# Nanobody mutations against thioredoxin domain-containing protein 17

The target is thioredoxin domain-containing protein 17 from Lymnaeoidea.

Target sequence: MNMVRTISVHGYEALTKALSGIQGSVYILFSGSQDEYGVSWCPDCVKAEPVINKNLEKAPSDATFIHCHVGDRNYWKKQDNEFRKDPKFLVKCVPTLLKFGSPQRLEEEQLFKDDLIQMMFEED

Starting nanobody, numbered sequentially along the chain: EVQLVESGGGVVQPGGSLRLSCVASRITSLSSWMAWYRQTPGNQRDWLATISSRGRTVYADSVKGRFTVSRDNAKNTVYLQMNSLRPEDTALYYCRDMDYSYWGQGTLVTVSS

Here is the predicted structure of the unmutated complex.
Amino acid sequence: MNMVRTISVHGYEALTKALSGIQGSVYILFSGSQDEYGVSWCPDCVKAEPVINKNLEKAPSDATFIHCHVGDRNYWKKQDNEFRKDPKFLVKCVPTLLKFGSPQRLEEEQLFKDDLIQMMFEED
Amino acid sequence: EVQLVESGGGVVQPGGSLRLSCVASRITSLSSWMAWYRQTPGNQRDWLATISSRGRTVYADSVKGRFTVSRDNAKNTVYLQMNSLRPEDTALYYCRDMDYSYWGQGTLVTVSS
């Protein structure tokens, strides 16, 4: 059975803590944070999430998928926020899906394409 | 740091074809995922196609069936073959190194009668 472990984290500190001790491939989806009803300020993130979720079974069997909620819109608009500056991430936009430790990433409307997401999960 | 230079743009009639090139320099071998984008005045850059390091391709619906991306890693070059061109394809075309997010300067394509 191909079991992809999923983790949801909120903010930069929670992401860095979650990354410690994880083995195998790690994929991180960066998206705008959700309100108390689970609604993100990022419409493209809302559109991308179900497309990504239905393709998770294509990820390597040892993969961990982390859904990282970057913060509210005001935090995200700051060009010096931790996600934009950290050389491990260098996130420029949301949604972004990246393979941690690898330069490959998919951004924005690319995450509406099943074929691109599958390519990222299947190509080493 | 890689440097990307697009070429092959020009003026073409509707229904015509053009082949764009994107040459990567200041590297030994181009192994990144590469993409083509285009931009019209006053708009954001639109993603058109991506080609992986292994040559797998994915296209935006607006160009699928008309445009073909390919790569020649020995020449550090990515191509965009554009067929059945329409006036709405008029734009500045950019290649992008998706691994490191480097952009070229762009090459202008004008489709008009």

All structures and binding outcomes here are computational predictions, not measurements.

## Round 1: S53P

Ser53, in the binder's CDR2, only grazes target Glu123. With S53P, the nanobody is predicted to be a tighter binder than the starting design, and it becomes the incumbent.

Pro53 touches Glu123 just as lightly. In the framework, Tyr37 gains a hydrogen bond to target Gln110, while Trp47 stops packing on that residue and Asp61 loses its salt bridge to target Lys113. Proline restricts the backbone, so it may hold CDR2 in a shape suited to binding.

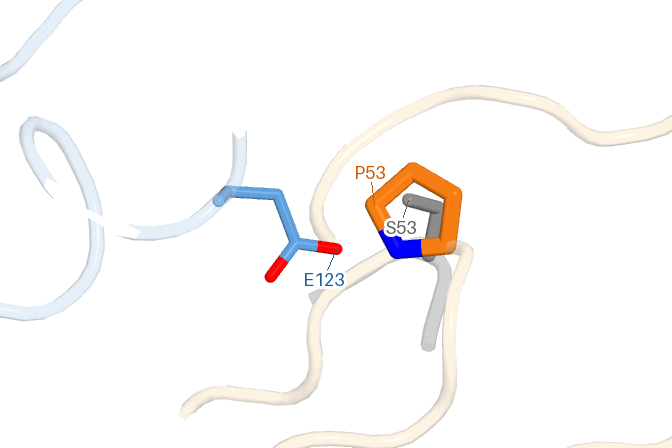
S53P near target Glu123, with the old side chain gray, the new one orange and target residues blue. Each close-up shows one of several predicted models, with close polar atoms joined by dashes; a bond that most other predictions lack is treated as absent in the text.

## Round 2: S52Y

Ser52 in CDR2 hydrogen-bonds to target Glu123 and packs against it. Carrying S52Y, the nanobody is expected to be a much weaker binder than the incumbent.

No reliable pose emerges, so the new contacts are unknown. An aromatic ring may be too large for the space serine occupies.

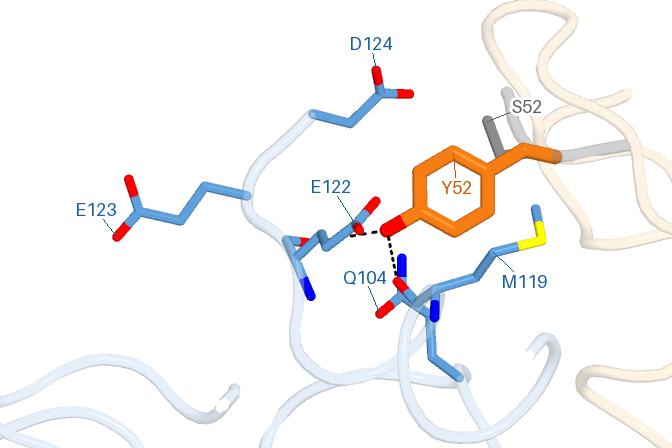
S52Y with target Gln104, Met119, Glu122, Glu123 and Asp124.

## Round 3: R54E

Arg54 in CDR2 lies against target Glu123 and forms a backbone hydrogen bond with it. After R54E, the modelled interface is far less stable.

The variant cannot be placed with confidence. The target ends in the acidic run Glu122, Glu123 and Asp124, which would plausibly attract arginine and repel glutamate.

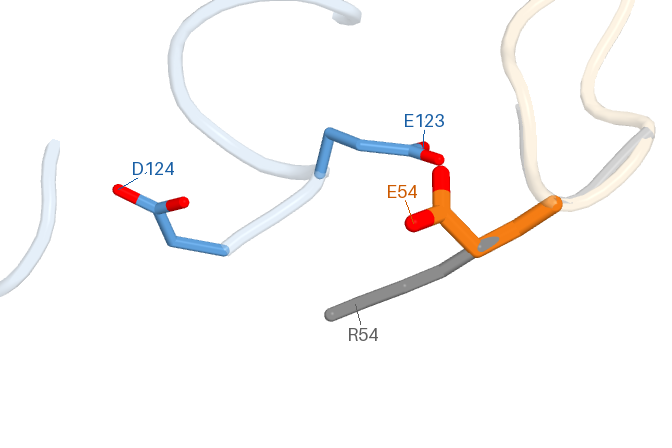
R54E overlaid on the earlier design's pose, with target Glu123 and Asp124.

## Round 4: D99N

Asp99 in CDR3 packs on the target loop residues Pro103 and Gln104. After D99N, the predicted affinity is lower.

Asn99 keeps Pro103 but loses Gln104. The two side chains are nearly the same size, so the cost may come from that lost contact or from removing the charge.

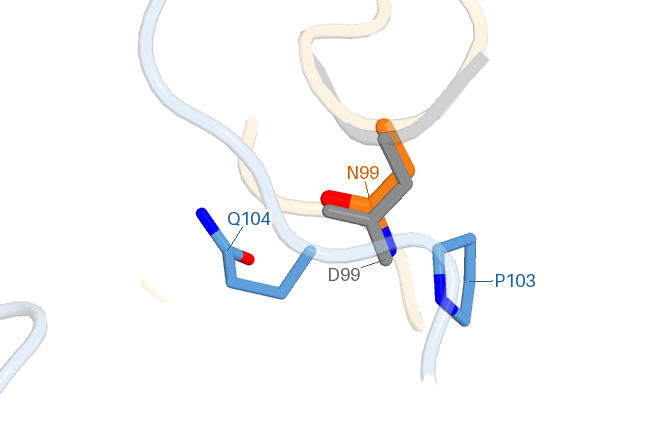
D99N with target Pro103 and Gln104.

## Round 5: R56Y, T57A and V58I

In CDR2, Arg56 packs on target Met119 and forms a salt bridge with Glu122, Thr57 brushes Met119, and Val58 rests on Asp115, Leu116 and Met119 of the target helix. The computed verdict on the three mutations is much worse binding.

The pose is uncertain. Tyrosine cannot preserve the salt bridge and isoleucine may crowd the helix, but the effects cannot be separated.

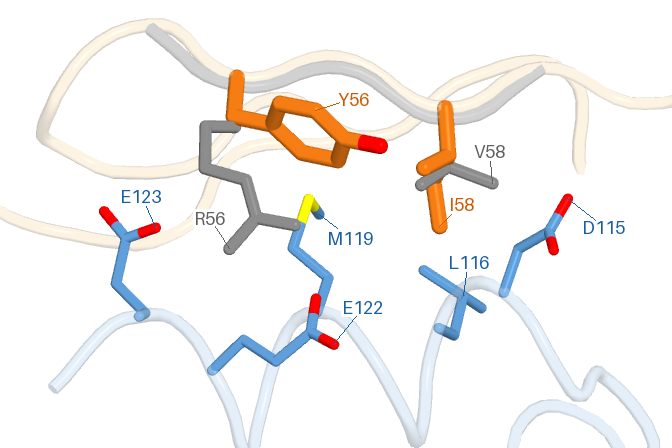
V58I and R56Y overlaid on the earlier design's pose, with target Asp115, Leu116, Met119, Glu122 and Glu123.

## Round 6: S101G

Ser101 in CDR3 makes only glancing contact with target Lys92 and Glu107. The S101G variant is predicted to bind about as strongly as the incumbent, which stays in place.

Gly101 still grazes Lys92. Binder Arg54 reaches target Asp124, while Tyr37 loses its hydrogen bond to target Gln110 and Thr50 leaves target Met119. The serine side chain appears to contribute little.

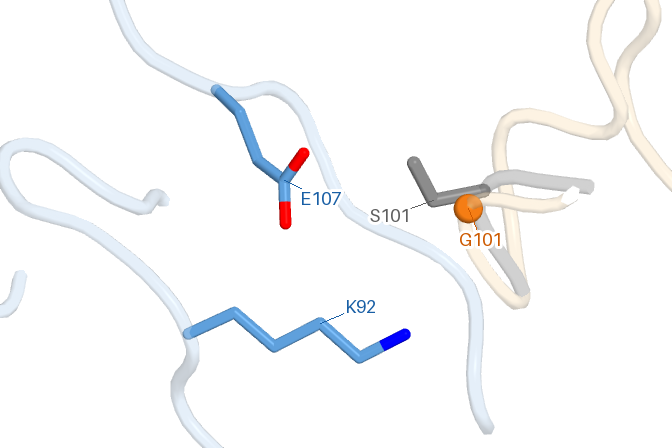
S101G with target Lys92 and Glu107.

## Round 7: R54Y, R56I and T57I

Binder Arg54 contacts target Glu123, Arg56 engages Met119 and Glu122, and Thr57 barely reaches Met119. These CDR2 mutations together yield a far looser predicted binder than the incumbent.

No dependable complex is obtained. Removing both positive charges beside the target's acidic tail is a likely cause, although no mutation is tested alone.

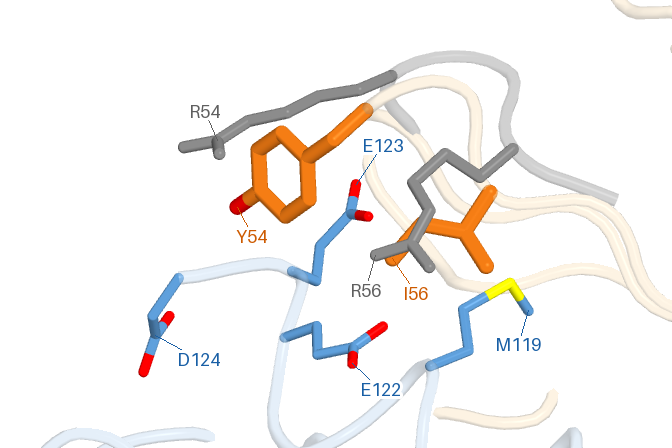
R56I and R54Y overlaid on the earlier design's pose, with target Met119, Glu122, Glu123 and Asp124.

## Round 8: D99Y

The incumbent's Asp99 sits against target Pro103 and Gln104. Carrying D99Y, the nanobody is expected to be a weaker binder.

Tyr99 packs on target Ser102 and Pro103 instead. Binder Trp47 gains contacts with target Glu109 and Gln110, but Tyr37 loses its hydrogen bond, and Thr50 and Ser52 lose packing on target Met119 and Glu123, respectively. The ring may shift the binder at the expense of CDR2.

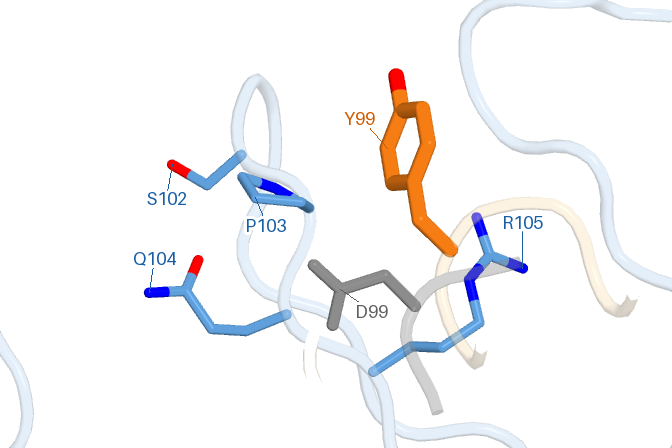
D99Y with target Ser102, Pro103, Gln104 and Arg105.

## Round 9: D99L

D99L puts a branched, nonpolar side chain where binder Asp99 meets target Pro103 and Gln104. The resulting interface is predicted to be far less stable.

Leu99 touches only Pro103. Binder Trp47 again gains target Glu109 and Gln110, while Trp33 and Ser52 lose packing on target Glu123 and Thr50 leaves Met119. Asparagine, tyrosine and leucine all give up Gln104; leucine may fare worst because it has no polar group to offer this loop.

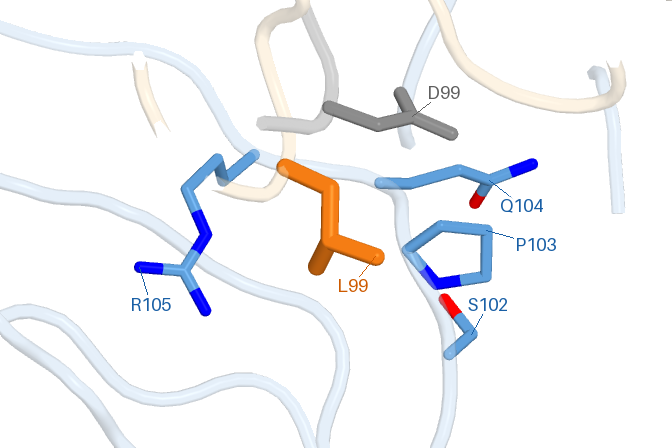
D99L with target Ser102, Pro103, Gln104 and Arg105.

## Round 10: P53G

Binder Pro53 has only marginal contact with target Glu123. After P53G, the computed affinity is much lower.

Gly53 still grazes Glu123, and binder Tyr100 loses its packing on target Pro103, too little to explain the drop. The order of proline, then serine, then glycine suggests that backbone rigidity matters here.

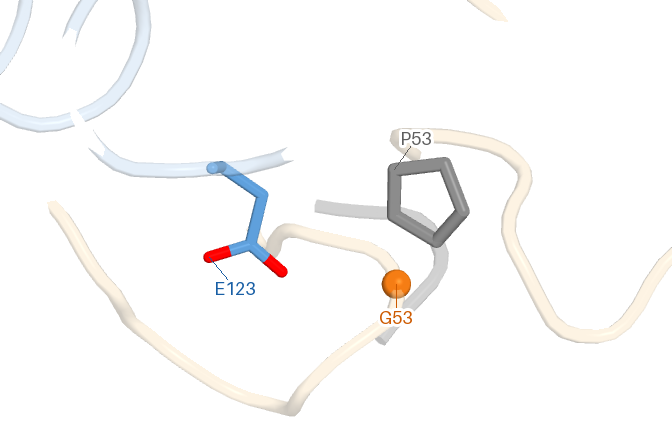
P53G near target Glu123.

## Round 11: M98N

Met98 in CDR3 lies loosely against target Arg105, Leu106 and Gln110. The prediction for M98N is better binding, and the variant becomes the incumbent.

Asn98 hydrogen-bonds to the backbone of Arg105 and to Gln110. Binder Trp47 also gains packing on target Glu109 and Gln110, and Val58 on Lys113. A short amide can both donate and accept hydrogen bonds, which probably suits the polar groups along this target strand better than methionine does.

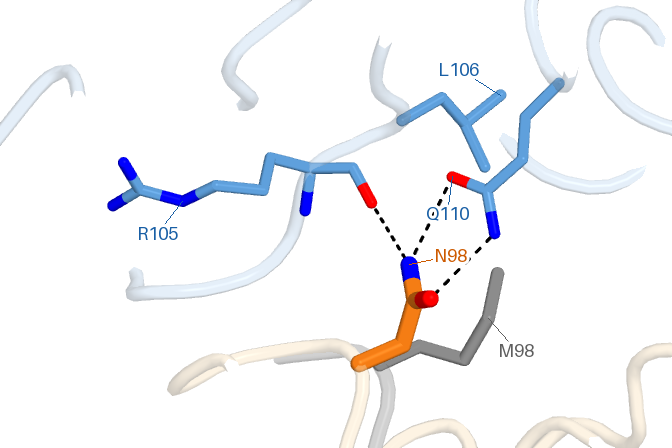
M98N with target Arg105, Leu106 and Gln110.

## Round 12: W33F, S52D and D99N

Trp33 in CDR1 packs on target Gln104, Met119, Met120 and Glu123. Binder Ser52 hydrogen-bonds to Glu123, and Asp99 now packs only on target Pro103. The triple variant is predicted to bind more strongly than the incumbent and replaces it.

Phe33 keeps the tryptophan's partners and adds target Leu106, Asn99 stays on Pro103, and Asp52 brings a like charge close to Glu123. Binder Ser31 gains a backbone hydrogen bond to Gln104, Pro53 packs on Glu123 and Arg96 on Glu107, while the salt bridge from Asp61 and the packing of Tyr100 are lost.

The smaller ring may seat better, but no single mutation can be credited. D99N was unfavorable alone in round 4, so it is either outweighed or less costly now that Asp99 has no Gln104 contact to lose.

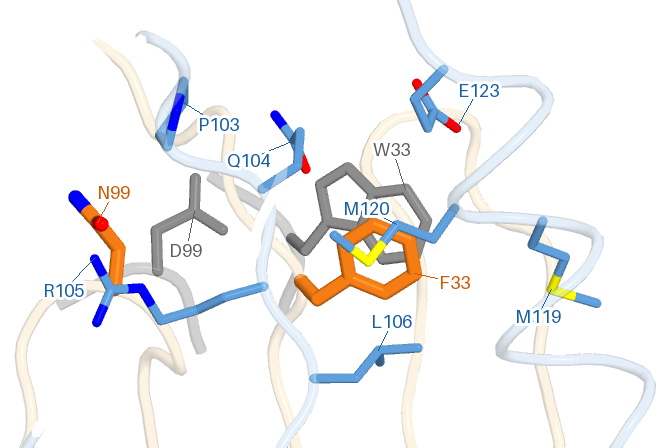
W33F and D99N with target Pro103, Gln104, Arg105, Leu106, Met119, Met120 and Glu123.

## Round 13: N98Y

Binder Asn98 packs on target Arg105 and hydrogen-bonds to its backbone and to Gln110. N98Y produces a much looser predicted binder than the incumbent.

Tyr98 packs on both residues and still bonds to Gln110, but the backbone bond disappears. Binder Tyr37 loses its bond to Gln110 as Thr50 gains one, and Arg56 loses a salt bridge to target Glu123. As with methionine, a larger side chain seems unable to reproduce asparagine's fit to the strand.

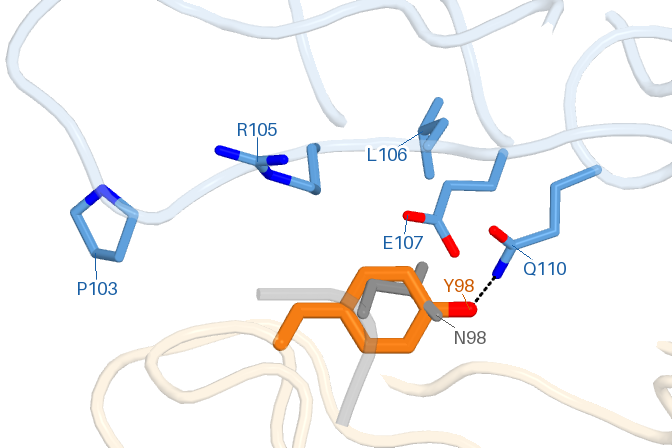
N98Y with target Pro103, Arg105, Leu106, Glu107 and Gln110.

## Round 14: Y59W

Tyr59 in CDR2 just brushes target Lys113. Carrying Y59W, the nanobody is expected to bind much like the incumbent, which is retained.

Trp59 makes a backbone hydrogen bond to Lys113. Binder Phe33 adds packing on target Leu116 and Arg54 bonds to the backbone of Glu122, but Arg56 loses its salt bridge to Glu123. These changes may cancel, with the ring itself contributing little.

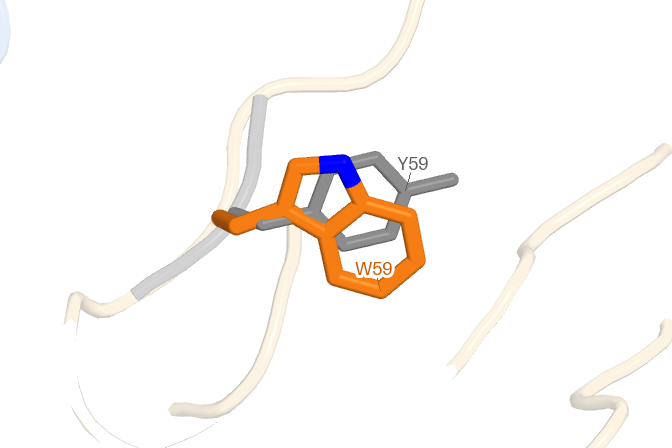
Y59W, with no target residue close enough to be drawn.

## Round 15: S31W, T50Y and R56Q

Ser31 in CDR1 forms a backbone hydrogen bond with target Gln104. In CDR2, Thr50 packs on target Leu116, and Arg56 packs on Met119 while pairing with Glu122 and Glu123. With these mutations, the modelled interface is far less stable.

No credible pose is found. Crowding by the new rings, loss of the arginine's charge, or both could be responsible.

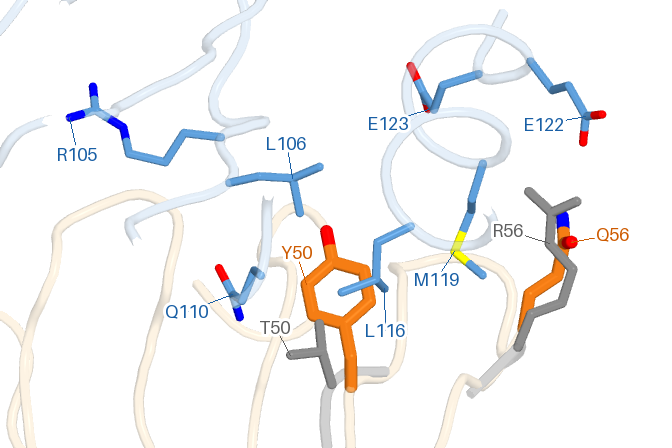
T50Y and R56Q with target Arg105, Leu106, Gln110, Leu116, Met119, Glu122 and Glu123.

## Round 16: F33Y, T57N and V58L

Binder Phe33 contacts target Gln104, Leu106, Met119, Met120 and Glu123. Thr57 grazes Met119, and Val58 packs on Lys113, Leu116 and Met119. After these mutations, the predicted affinity is much lower.

Tyr33 loses Met120 and Glu123, Asn57 remains peripheral, and Leu58 trades Lys113 and Met119 for Asp115. New hydrogen bonds form elsewhere, but binder Arg56 loses its salt bridge to Glu123. Either the added hydroxyl or the longer leucine may disturb packing on the target's methionines.

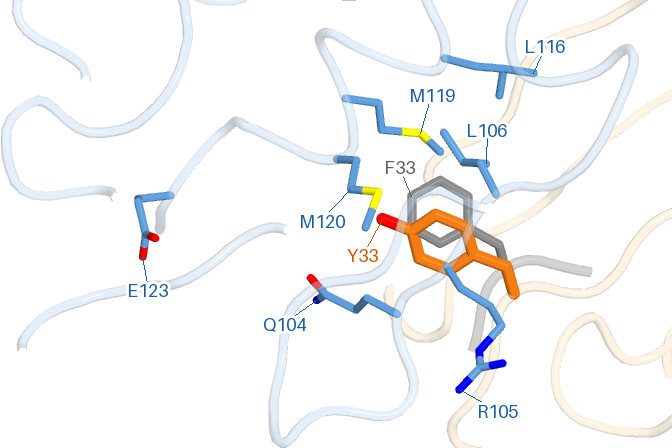
F33Y with target Gln104, Arg105, Leu106, Leu116, Met119, Met120 and Glu123.

## Round 17: R54S, R56K and R96D

Binder Arg54 packs on target Glu123, Arg56 lies on Met119 and pairs with Glu122 and Glu123, and Arg96 in CDR3 forms a salt bridge with Glu107. The computed verdict on replacing all three is much worse binding.

Ser54 has no persistent contact, Lys56 only skims Met119 and Glu122, and Asp96 faces the like charge of Glu107. Lost charge pairing probably explains the result, and lysine does not maintain the salt bridges in this combination.

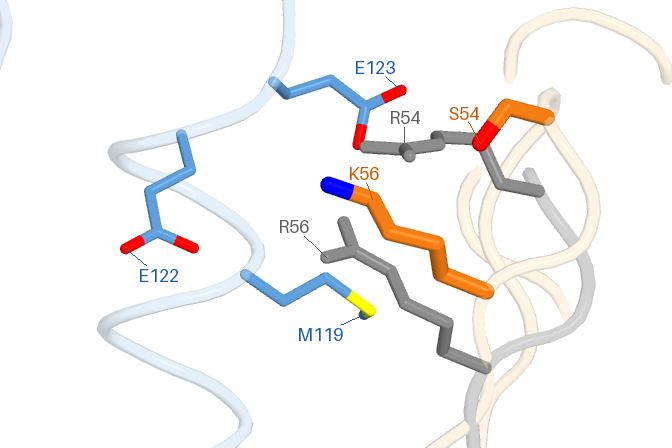
R56K and R54S with target Met119, Glu122 and Glu123.

## Round 18: S32G, R54G and N99H

Ser32 in CDR1 lightly touches target Pro103 and Gln104, while binder Arg54 packs on Glu123 and Asn99 on Pro103. The variant with all three mutations is predicted to bind far less strongly than the incumbent.

Gly32 and His99 keep their predecessors' contacts, but Gly54 makes no lasting contact. Binder Pro53, Arg96 and Asn98 also lose packing. Removal of Arg54 is a plausible cause, though the glycines may additionally loosen their loops.

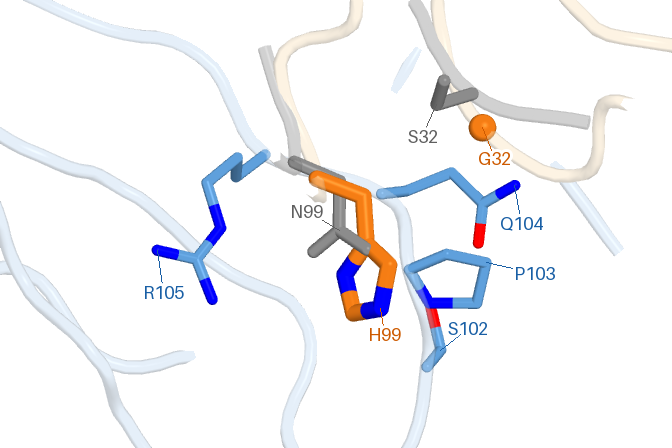
N99H and S32G with target Ser102, Pro103, Gln104 and Arg105.

## Round 19: D52P

Binder Asp52 sits close to the like charge of target Glu123. D52P gives a far looser predicted binder than the incumbent.

Pro52 removes that charge and packs on target Met119. However, binder Ser31 loses its backbone bond to target Gln104, and Trp47 loses packing on Glu109 and Gln110. Consecutive prolines at 52 and 53 may distort CDR2 and shift the whole binder.

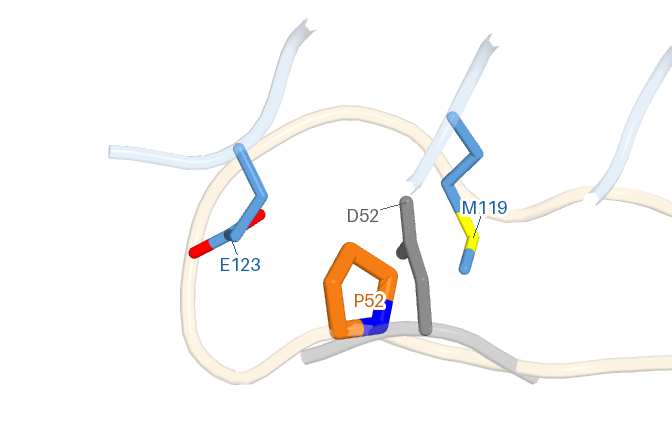
D52P with target Met119 and Glu123.

## The final design

The best design comes from round 12 and carries W33F, S52D, S53P, M98N and D99N. It has a confidently modelled interface and is predicted to bind far better than the starting nanobody.

Final sequence: EVQLVESGGGVVQPGGSLRLSCVASRITSLSSFMAWYRQTPGNQRDWLATIDPRGRTVYADSVKGRFTVSRDNAKNTVYLQMNSLRPEDTALYYCRDNNYSYWGQGTLVTVSS

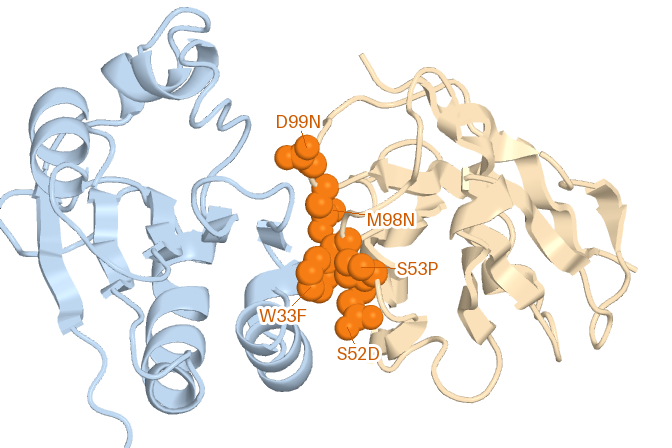
The final complex, with the target pale blue, the binder pale orange and side chains that differ from the start as orange spheres.

## What the predictions favor

The target presents a hydrophobic patch of Leu106, Leu116, Met119 and Met120, bordered by acidic residues. The predictions favor covering it with binder Phe33, Trp47, Thr50 and Val58, and meeting the acids with arginines: Arg54 and Arg56 at Glu122 and Glu123, and Arg96 at Glu107. Of these arginines, only Arg54 is tested alone.

Two further preferences rest on single mutations: a rigid proline at binder position 53, and a compact asparagine at 98 that hydrogen-bonds to target Gln110 and the Arg105 backbone. Position 52 appears to need a small polar residue and position 99 aspartate or asparagine, while 59 and 101 tolerate the changes tried.

The predictions disfavor removing the arginines, tyrosine at 52 or 98, proline at 52, glycine at 53, and leucine or tyrosine at 99.